Side-chain replacements in a minibinder against Eimeriidae glycolipid transfer protein B

An exposed phenylalanine marked one side of the site on the target, glycolipid transfer protein B from Eimeriidae. Beside it ran a largely nonpolar helix face, with charged residues around the rim. The binder was a 64-residue design of two helices. All structures and outcomes here came from computed predictions of the interface, and no affinity was measured.

Target sequence: MPTVQEEPLKGAALYNALLEKFRAVPDQQGKLDCEKLADAALQLSTVYELVFGGGFISRHLKQDIINSSGHMRAAAIALRNSRGGGTVSACELIAWEVQEMGIPRMRKDRQSGVRGMLWMKRALDFIFTLICNMFGTMKDATSKECALDAYDRVLKPYHSFLVSHIVSLAFSLAPSKEDFITRLGFEMHEAEACISSIDEEIRPVITSLGNLLEDSQCNFPDKA

Starting binder sequence: NEKEALKDLKKLEKIVDRLAKELDKLKKKGLDPKTLIEAERKTRKKYEKDIDKMIEKFFDNYRR

This is the structural model for those sequences.
Amino acid sequence: MPTVQEEPLKGAALYNALLEKFRAVPDQQGKLDCEKLADAALQLSTVYELVFGGGFISRHLKQDIINSSGHMRAAAIALRNSRGGGTVSACELIAWEVQEMGIPRMRKDRQSGVRGMLWMKRALDFIFTLICNMFGTMKDATSKECALDAYDRVLKPYHSFLVSHIVSLAFSLAPSKEDFITRLGFEMHEAEACISSIDEEIRPVITSLGNLLEDSQCNFPDKA
Amino acid sequence: NEKEALKDLKKLEKIVDRLAKELDKLKKKGLDPKTLIEAERKTRKKYEKDIDKMIEKFFDNYRR
């Protein structure tokens, strides 16, 4: 039997796997399949180890997206089973939990699928904002400055002062942009095409998810 | 234990400052890009264990 140890996907293979998973999320009506969203988030979680190594912060961020997407998946499965099958969209999961629990209870329940959906969305938003900063809008800034900007805009409002300070210090371990590209398995000239596809195919999914959460009053301001 | 967390935070800030200064020195040496990447990786590795331990200790105390 094969003894080949699996390596994490890199470069074009990693990017194509992410793209395929995100393409599968919306149906023909634009409804976002929760279980396919969780699959995409799990694929993205491998990026943290690849780029940031195996330090505590990297493992913590990875585990956070695994846990949050897992809570959403578990809730989607519960709803699917209660109605005898089919797929469960993000919109349907939100409506179901609002009806069954009410927003005050959802905000406090660590097992809420919608609370997990929210934190998963924030994690996705952070990493893609970071990538677009590094290779687009902040091309002349350091990787640390790009990470701090993405963090300040997406996650910091939902973290305590102490946590945010520690996270900011940990960005001192971030590789340079050229090292970042090398660790991802890209060449410099490939990054531009990846940003274009991110903007066209991935960010609309993340934006739609954010709009669903906001429109349902489920973009909870509570700090983690 | 908030006093201990704050004391540990100050220690972390000092180590991060030392790392930042070493990285600045490497950037001023005019090394070729491949050599610079390897030197920066080695320098970050020197500090990584201590920084990681201190961050982990902070999160252990914070989870109370």

In the starting model, the binder's first helix lay along target H165, L169 and S172, and its second ran from target E178 and D179 past L173 to the phenylalanine, F56. Each step was made from the current lead, initially this design, and compared with it.

Step 1 introduced E2S/V16L/R44E/Y62F. Binder V16 had touched target L169, and R44 had met target L173 and hydrogen-bonded to the A174 backbone; E2 and Y62 had no stable partners. Predicted affinity decreased sharply. The variant could not be placed reliably on the target. Charge reversal at position 44 was one plausible cause.

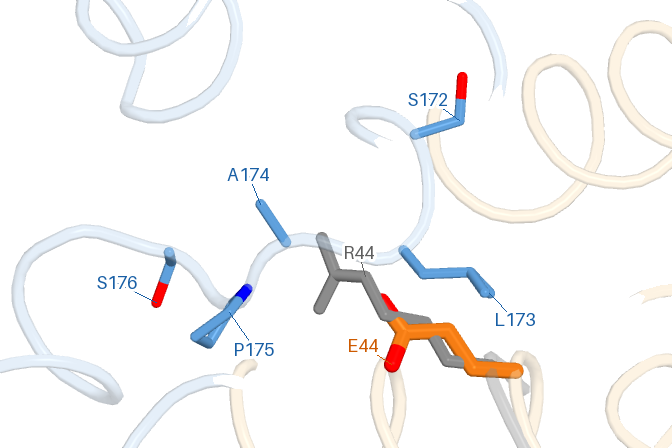
R44E, overlaid on the earlier pose near target L173 and A174, with the old side chain gray, the new one orange and target residues blue. Dashes in these pictures mark polar contacts in a single prediction; the description keeps to bonds found in a majority of the models.

Step 2 combined V16P/R44E/D52S/F59L. Besides the contacts of V16 and R44, this involved binder D52, hydrogen-bonded to the target F56 backbone, and binder F59, resting against target F56, I57 and H60. The set was predicted to destabilize the complex severely. Again no dependable arrangement emerged. R44E was a shared suspect, and proline may have disrupted the first helix.

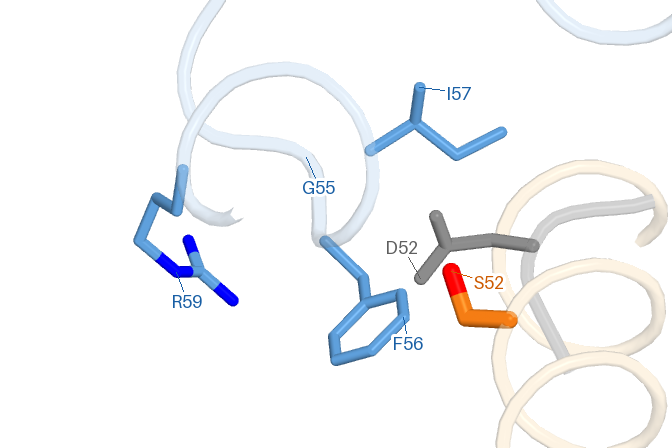
D52S beside target G55, F56 and I57.

Step 3, F59Y, added a hydroxyl to the binder ring that met target F56, I57 and H60. Predicted affinity was essentially unchanged. Tyrosine still reached target F56 and H60, suggesting that either ring could serve.

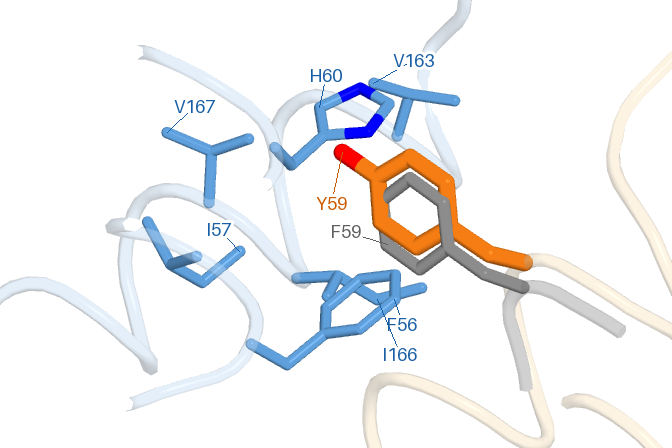
F59Y among target F56, I57 and H60.

Step 4 made E13S/L19Y/E40D/E56H. Binder E13 had hydrogen-bonded to target H165, L19 and E56 had touched target S172 and F56 respectively, and E40 had grazed target S176. A large decrease in predicted affinity followed. The H165 bond disappeared, as did the bond from binder R44 to target A174, and D40 sat near the like-charged target D179. Lost bonds and repulsion probably both contributed.

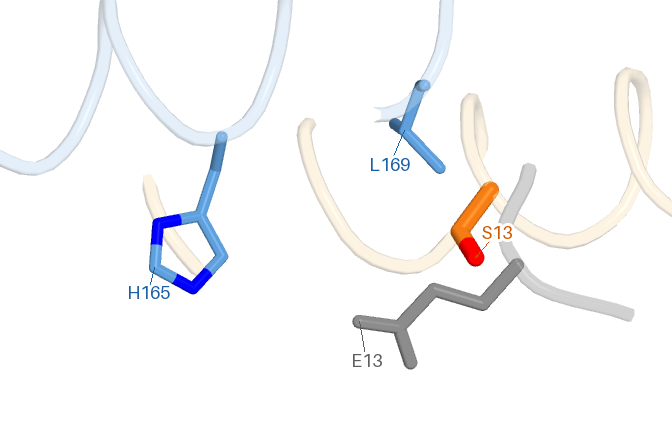
E13S near target H165 and L169.

Step 5 was A20E, at a first-helix alanine with no lasting target contact. The replacement was predicted to stabilize the complex, and this variant became the current lead. The glutamate formed a salt bridge with target K144 and lay against S172, hydrogen-bonding to it. Its length and charge apparently recruited polar partners that a methyl group could not reach.

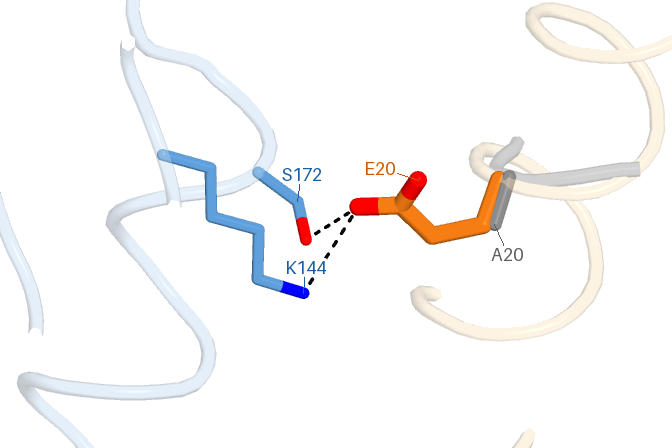
A20E with target K144 and S172.

Step 6 tested L12M/E20D/R41I/F58M. Alongside the new E20 contacts, binder L12 had touched target I166 and L169, R41 had paired with target D179, and F58 had covered target L162 and I166. Predicted affinity stayed about level. Aspartate preserved both polar bonds at position 20 and each methionine kept one nonpolar partner, which may explain the tolerance. I41 could not form the D179 salt bridge, which seemed dispensable in this combination.

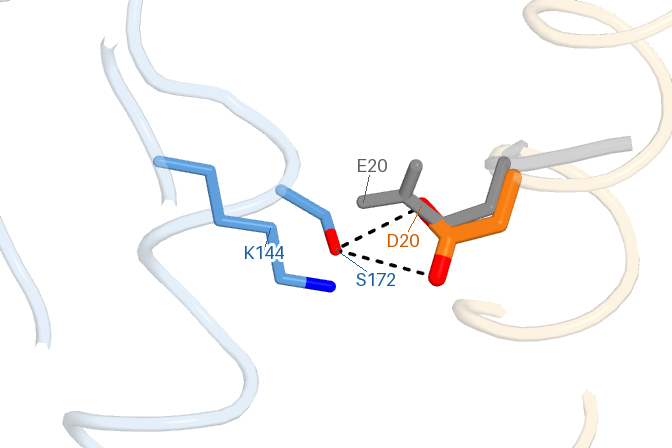
E20D with target K144 and S172.

Step 7 brought I37R/I55F/E56M/R64S. Binder I37 had rested on target E178 and D179, I55 on target F56, I57 and I166, and E56 on target F56, while the terminal R64 was free. Predicted affinity decreased. Yet R37 formed salt bridges with both target acids, and F55 additionally reached target A170. The contacts did not explain the loss, although a ring at position 55 may have been too bulky.

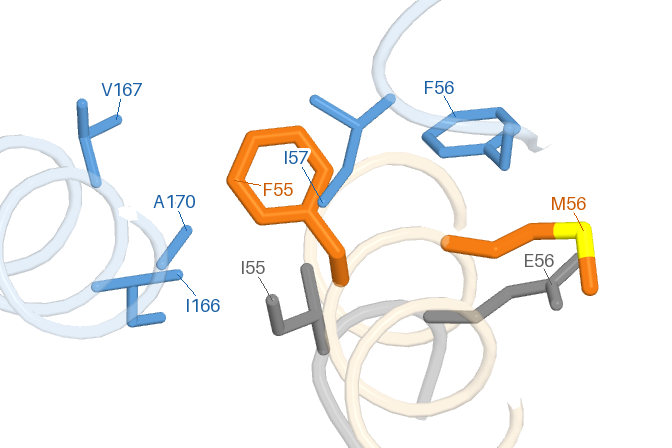
I55F and E56M near target F56, I57, I166 and A170.

Step 8 applied E40K/R44L/I55M/R64A. In the current lead, R44 hydrogen-bonded to the backbone of target S172 and A174 and lay along L173 to P175; binder E40, I55 and R64 sat as before. The combination was predicted to destabilize the complex greatly. L44 retained only target L173, K40 had no steady partner, and M55 added target A170. Leucine's side chain cannot donate hydrogen bonds, so losing the arginine's hold on the backbone was a likely contributor.

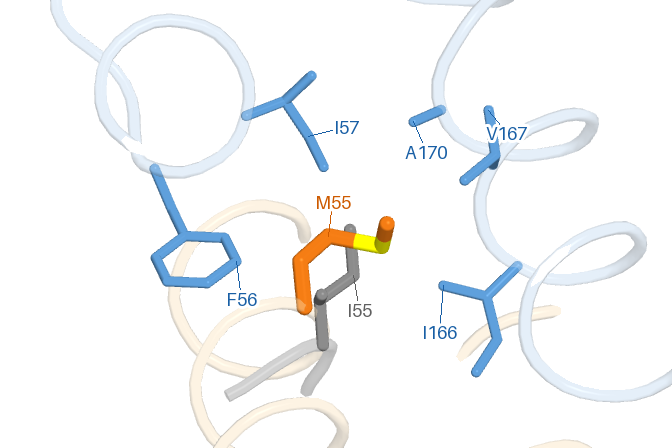
I55M among target F56, I57, I166 and A170.

Step 9 comprised E13P/E40D/R44Y/R64H, involving the binder's hydrogen bonds from E13 to target H165 and from R44 to target S172 and A174. The result was a decrease in predicted affinity. Y44 kept the A174 bond but not the one to S172, and both P13 and binder L9 lost contact with target H165. Proline may have distorted the first helix, with tyrosine only partly standing in for arginine.

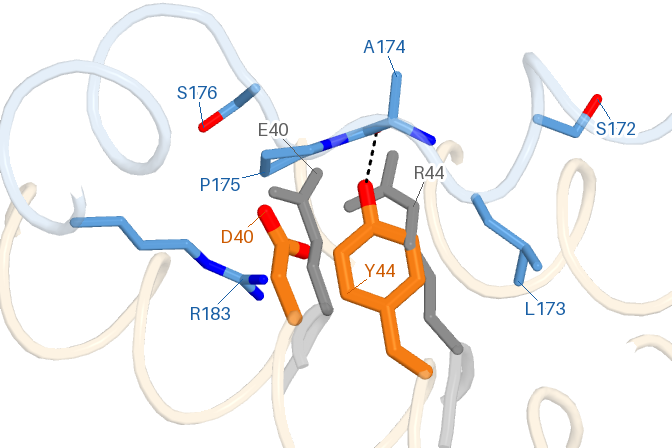
R44Y and E40D along target S172 to S176.

Step 10 introduced K29M/D52N/I55A/F58T. Binder K29 had no regular partner, D52 bonded to the target F56 backbone, and I55 and F58 together covered target F56, I57, L162 and I166. Predicted affinity increased, and all four replacements passed into the current lead. N52 kept the backbone bond, A55 touched only target F56, T58 only target I166, and M29 remained free. Binder E56, itself unchanged, gained a salt bridge to target R59 and a hydrogen bond to H60. Smaller side chains may have let the second helix settle toward these partners, though no replacement could be credited alone.

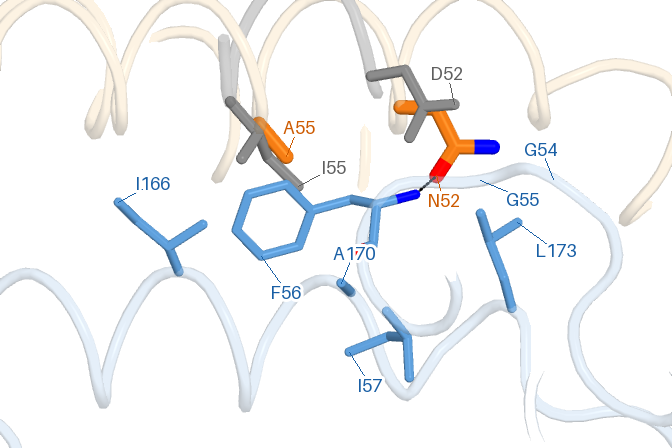
D52N and I55A near target G55, F56 and I166.

Step 11 made A5I/E56D/F59Y/Y62G. Binder A5 had touched target L162, E56 had held its new bonds, and F59 had met target F56, H60, V163 and I166. Binder Y62 by now lay over target L162 and V163 and hydrogen-bonded to S160. There was no appreciable shift in predicted affinity. D56 kept both polar bonds, Y59 most of the ring's contacts and I5 its neighbor, whereas G62 only brushed target L162. The Y62 contacts were apparently either minor or compensated.

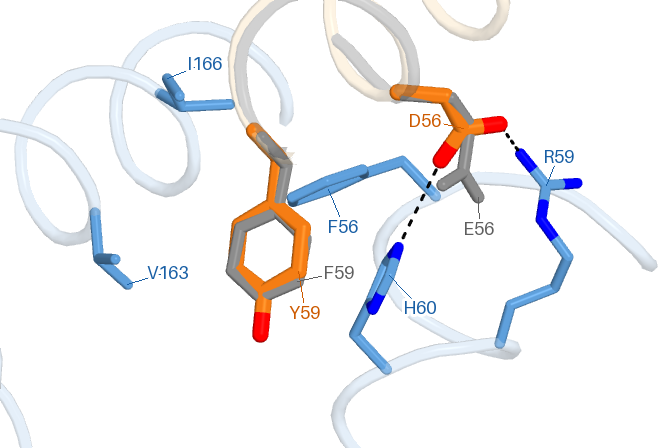
F59Y and E56D facing target F56, R59 and H60.

Step 12, A55G, removed the binder methyl group that rested on target F56. This was predicted to destabilize the complex. Glycine scarcely reached the ring, and binder L12 lost target I166. The methyl probably supplied useful packing, and glycine's flexibility may also have loosened the helix.

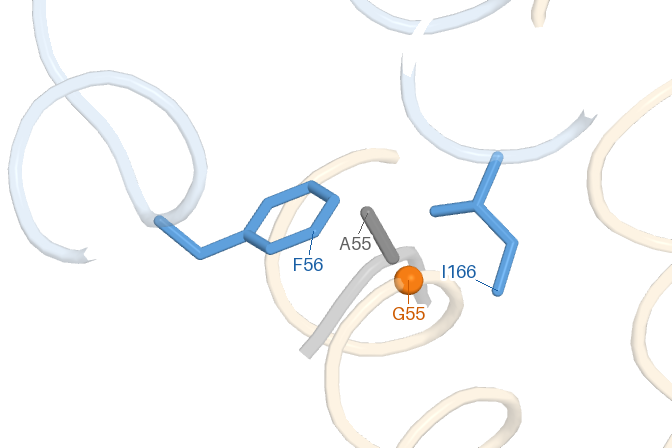
A55G beside target F56 and I166.

Step 13 was L9I, where the binder's leucine had lain against target H165 and I166. Predicted affinity held steady. Isoleucine kept both neighbors and added target L162, consistent with a position that accepted either aliphatic shape.

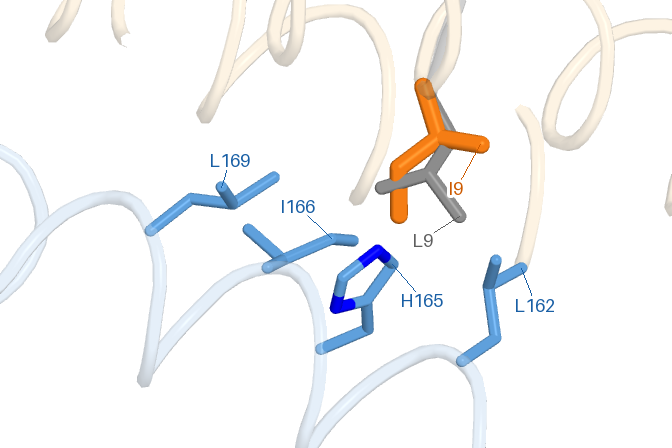
L9I near target L162, H165 and I166.

Step 14 combined L19F/N52F/A55E/E56K. Binder L19 had touched target S172, N52 and A55 had engaged target F56, and E56 had bonded to target R59 and H60. Predicted affinity decreased steeply. Both new rings reached target L173, but the polar bonds from positions 52 and 56 vanished, and E55 sat among target I57, I166 and A170. An acid in nonpolar surroundings and a lysine in place of the partner of target R59 were both probably costly.

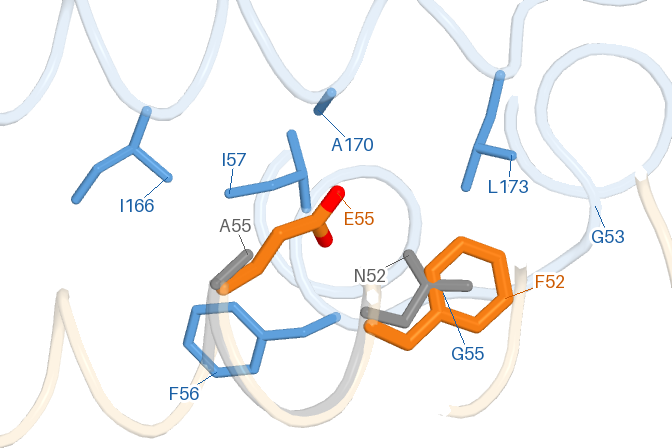
N52F and A55E near target G55, F56, I166 and L173.

Step 15 tested I37M, at a second-helix residue touching target E178. The replacement was predicted neither to stabilize nor to destabilize the complex noticeably. Methionine made the same contact, suggesting little demand for a particular shape at this edge.

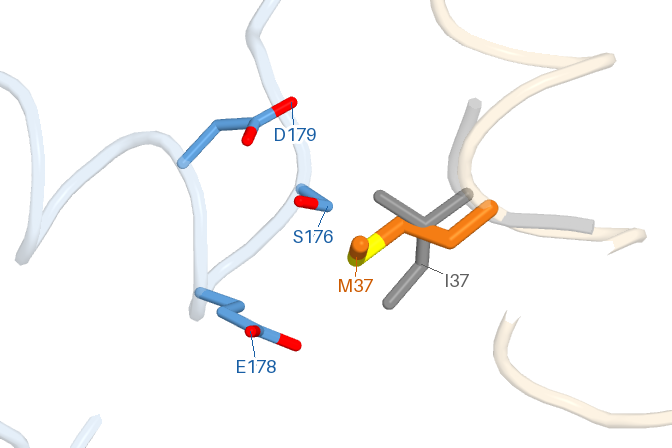
I37M beside target E178 and D179.

Step 16 applied V16T/E48D/A55E/F59Y. Binder V16 had touched target L169, E48 target L173, and A55 and F59 the patch around target F56. The set was predicted to destabilize the complex strongly. T16 added target S172, but D48 hardly reached target L173, E55 lay against target I166, and Y59 kept only target F56. Binder E56 also lost its bonds to target R59 and H60. Since F59Y had been tolerated earlier, A55E was the likelier culprit, although it was never tested alone.

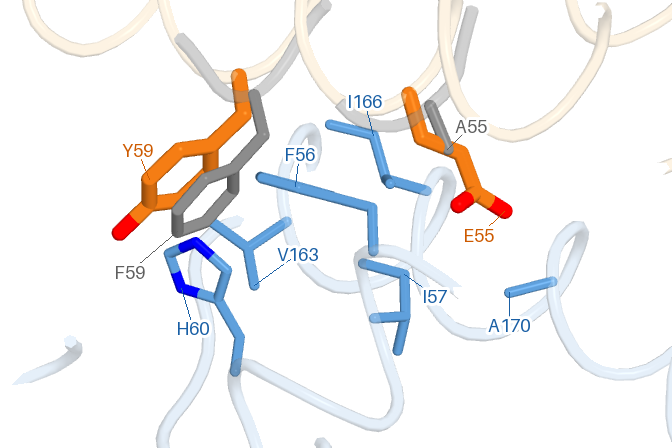
F59Y and A55E among target F56, H60 and I166.

The best design overall was that of step 10, carrying A20E/K29M/D52N/I55A/F58T. Its interface was modelled with confidence, and its predicted affinity was far above that of the start.

Final binder sequence: NEKEALKDLKKLEKIVDRLEKELDKLKKMGLDPKTLIEAERKTRKKYEKDINKMAEKTFDNYRR

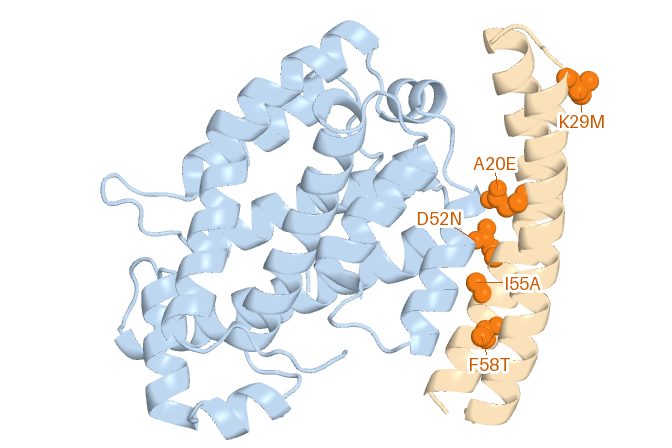
The final complex, with the target pale blue, the binder pale orange and side chains that differ from the start as orange spheres.

Overall, the predictions favored a nonpolar center bordered by polar bonds. Aliphatic residues at binder positions 9, 12 and 16 covered target H165, I166 and L169, and phenylalanine or tyrosine at binder position 59 met target F56 and H60. Alanine suited position 55, where glycine was poorer and larger or acidic replacements appeared only in unfavorable combinations. The clearest single gain was an acid at binder position 20, facing target K144 and S172. Evidence from combined replacements also favored arginine at 44 for the backbone of target S172 and A174, asparagine or aspartate at 52 for the target F56 backbone, and an acid at 56 for target R59 and H60. The predictions disfavored variants that removed these polar groups, put proline in the first helix or placed a charge against target I166, and extra contacts alone did not ensure higher predicted affinity.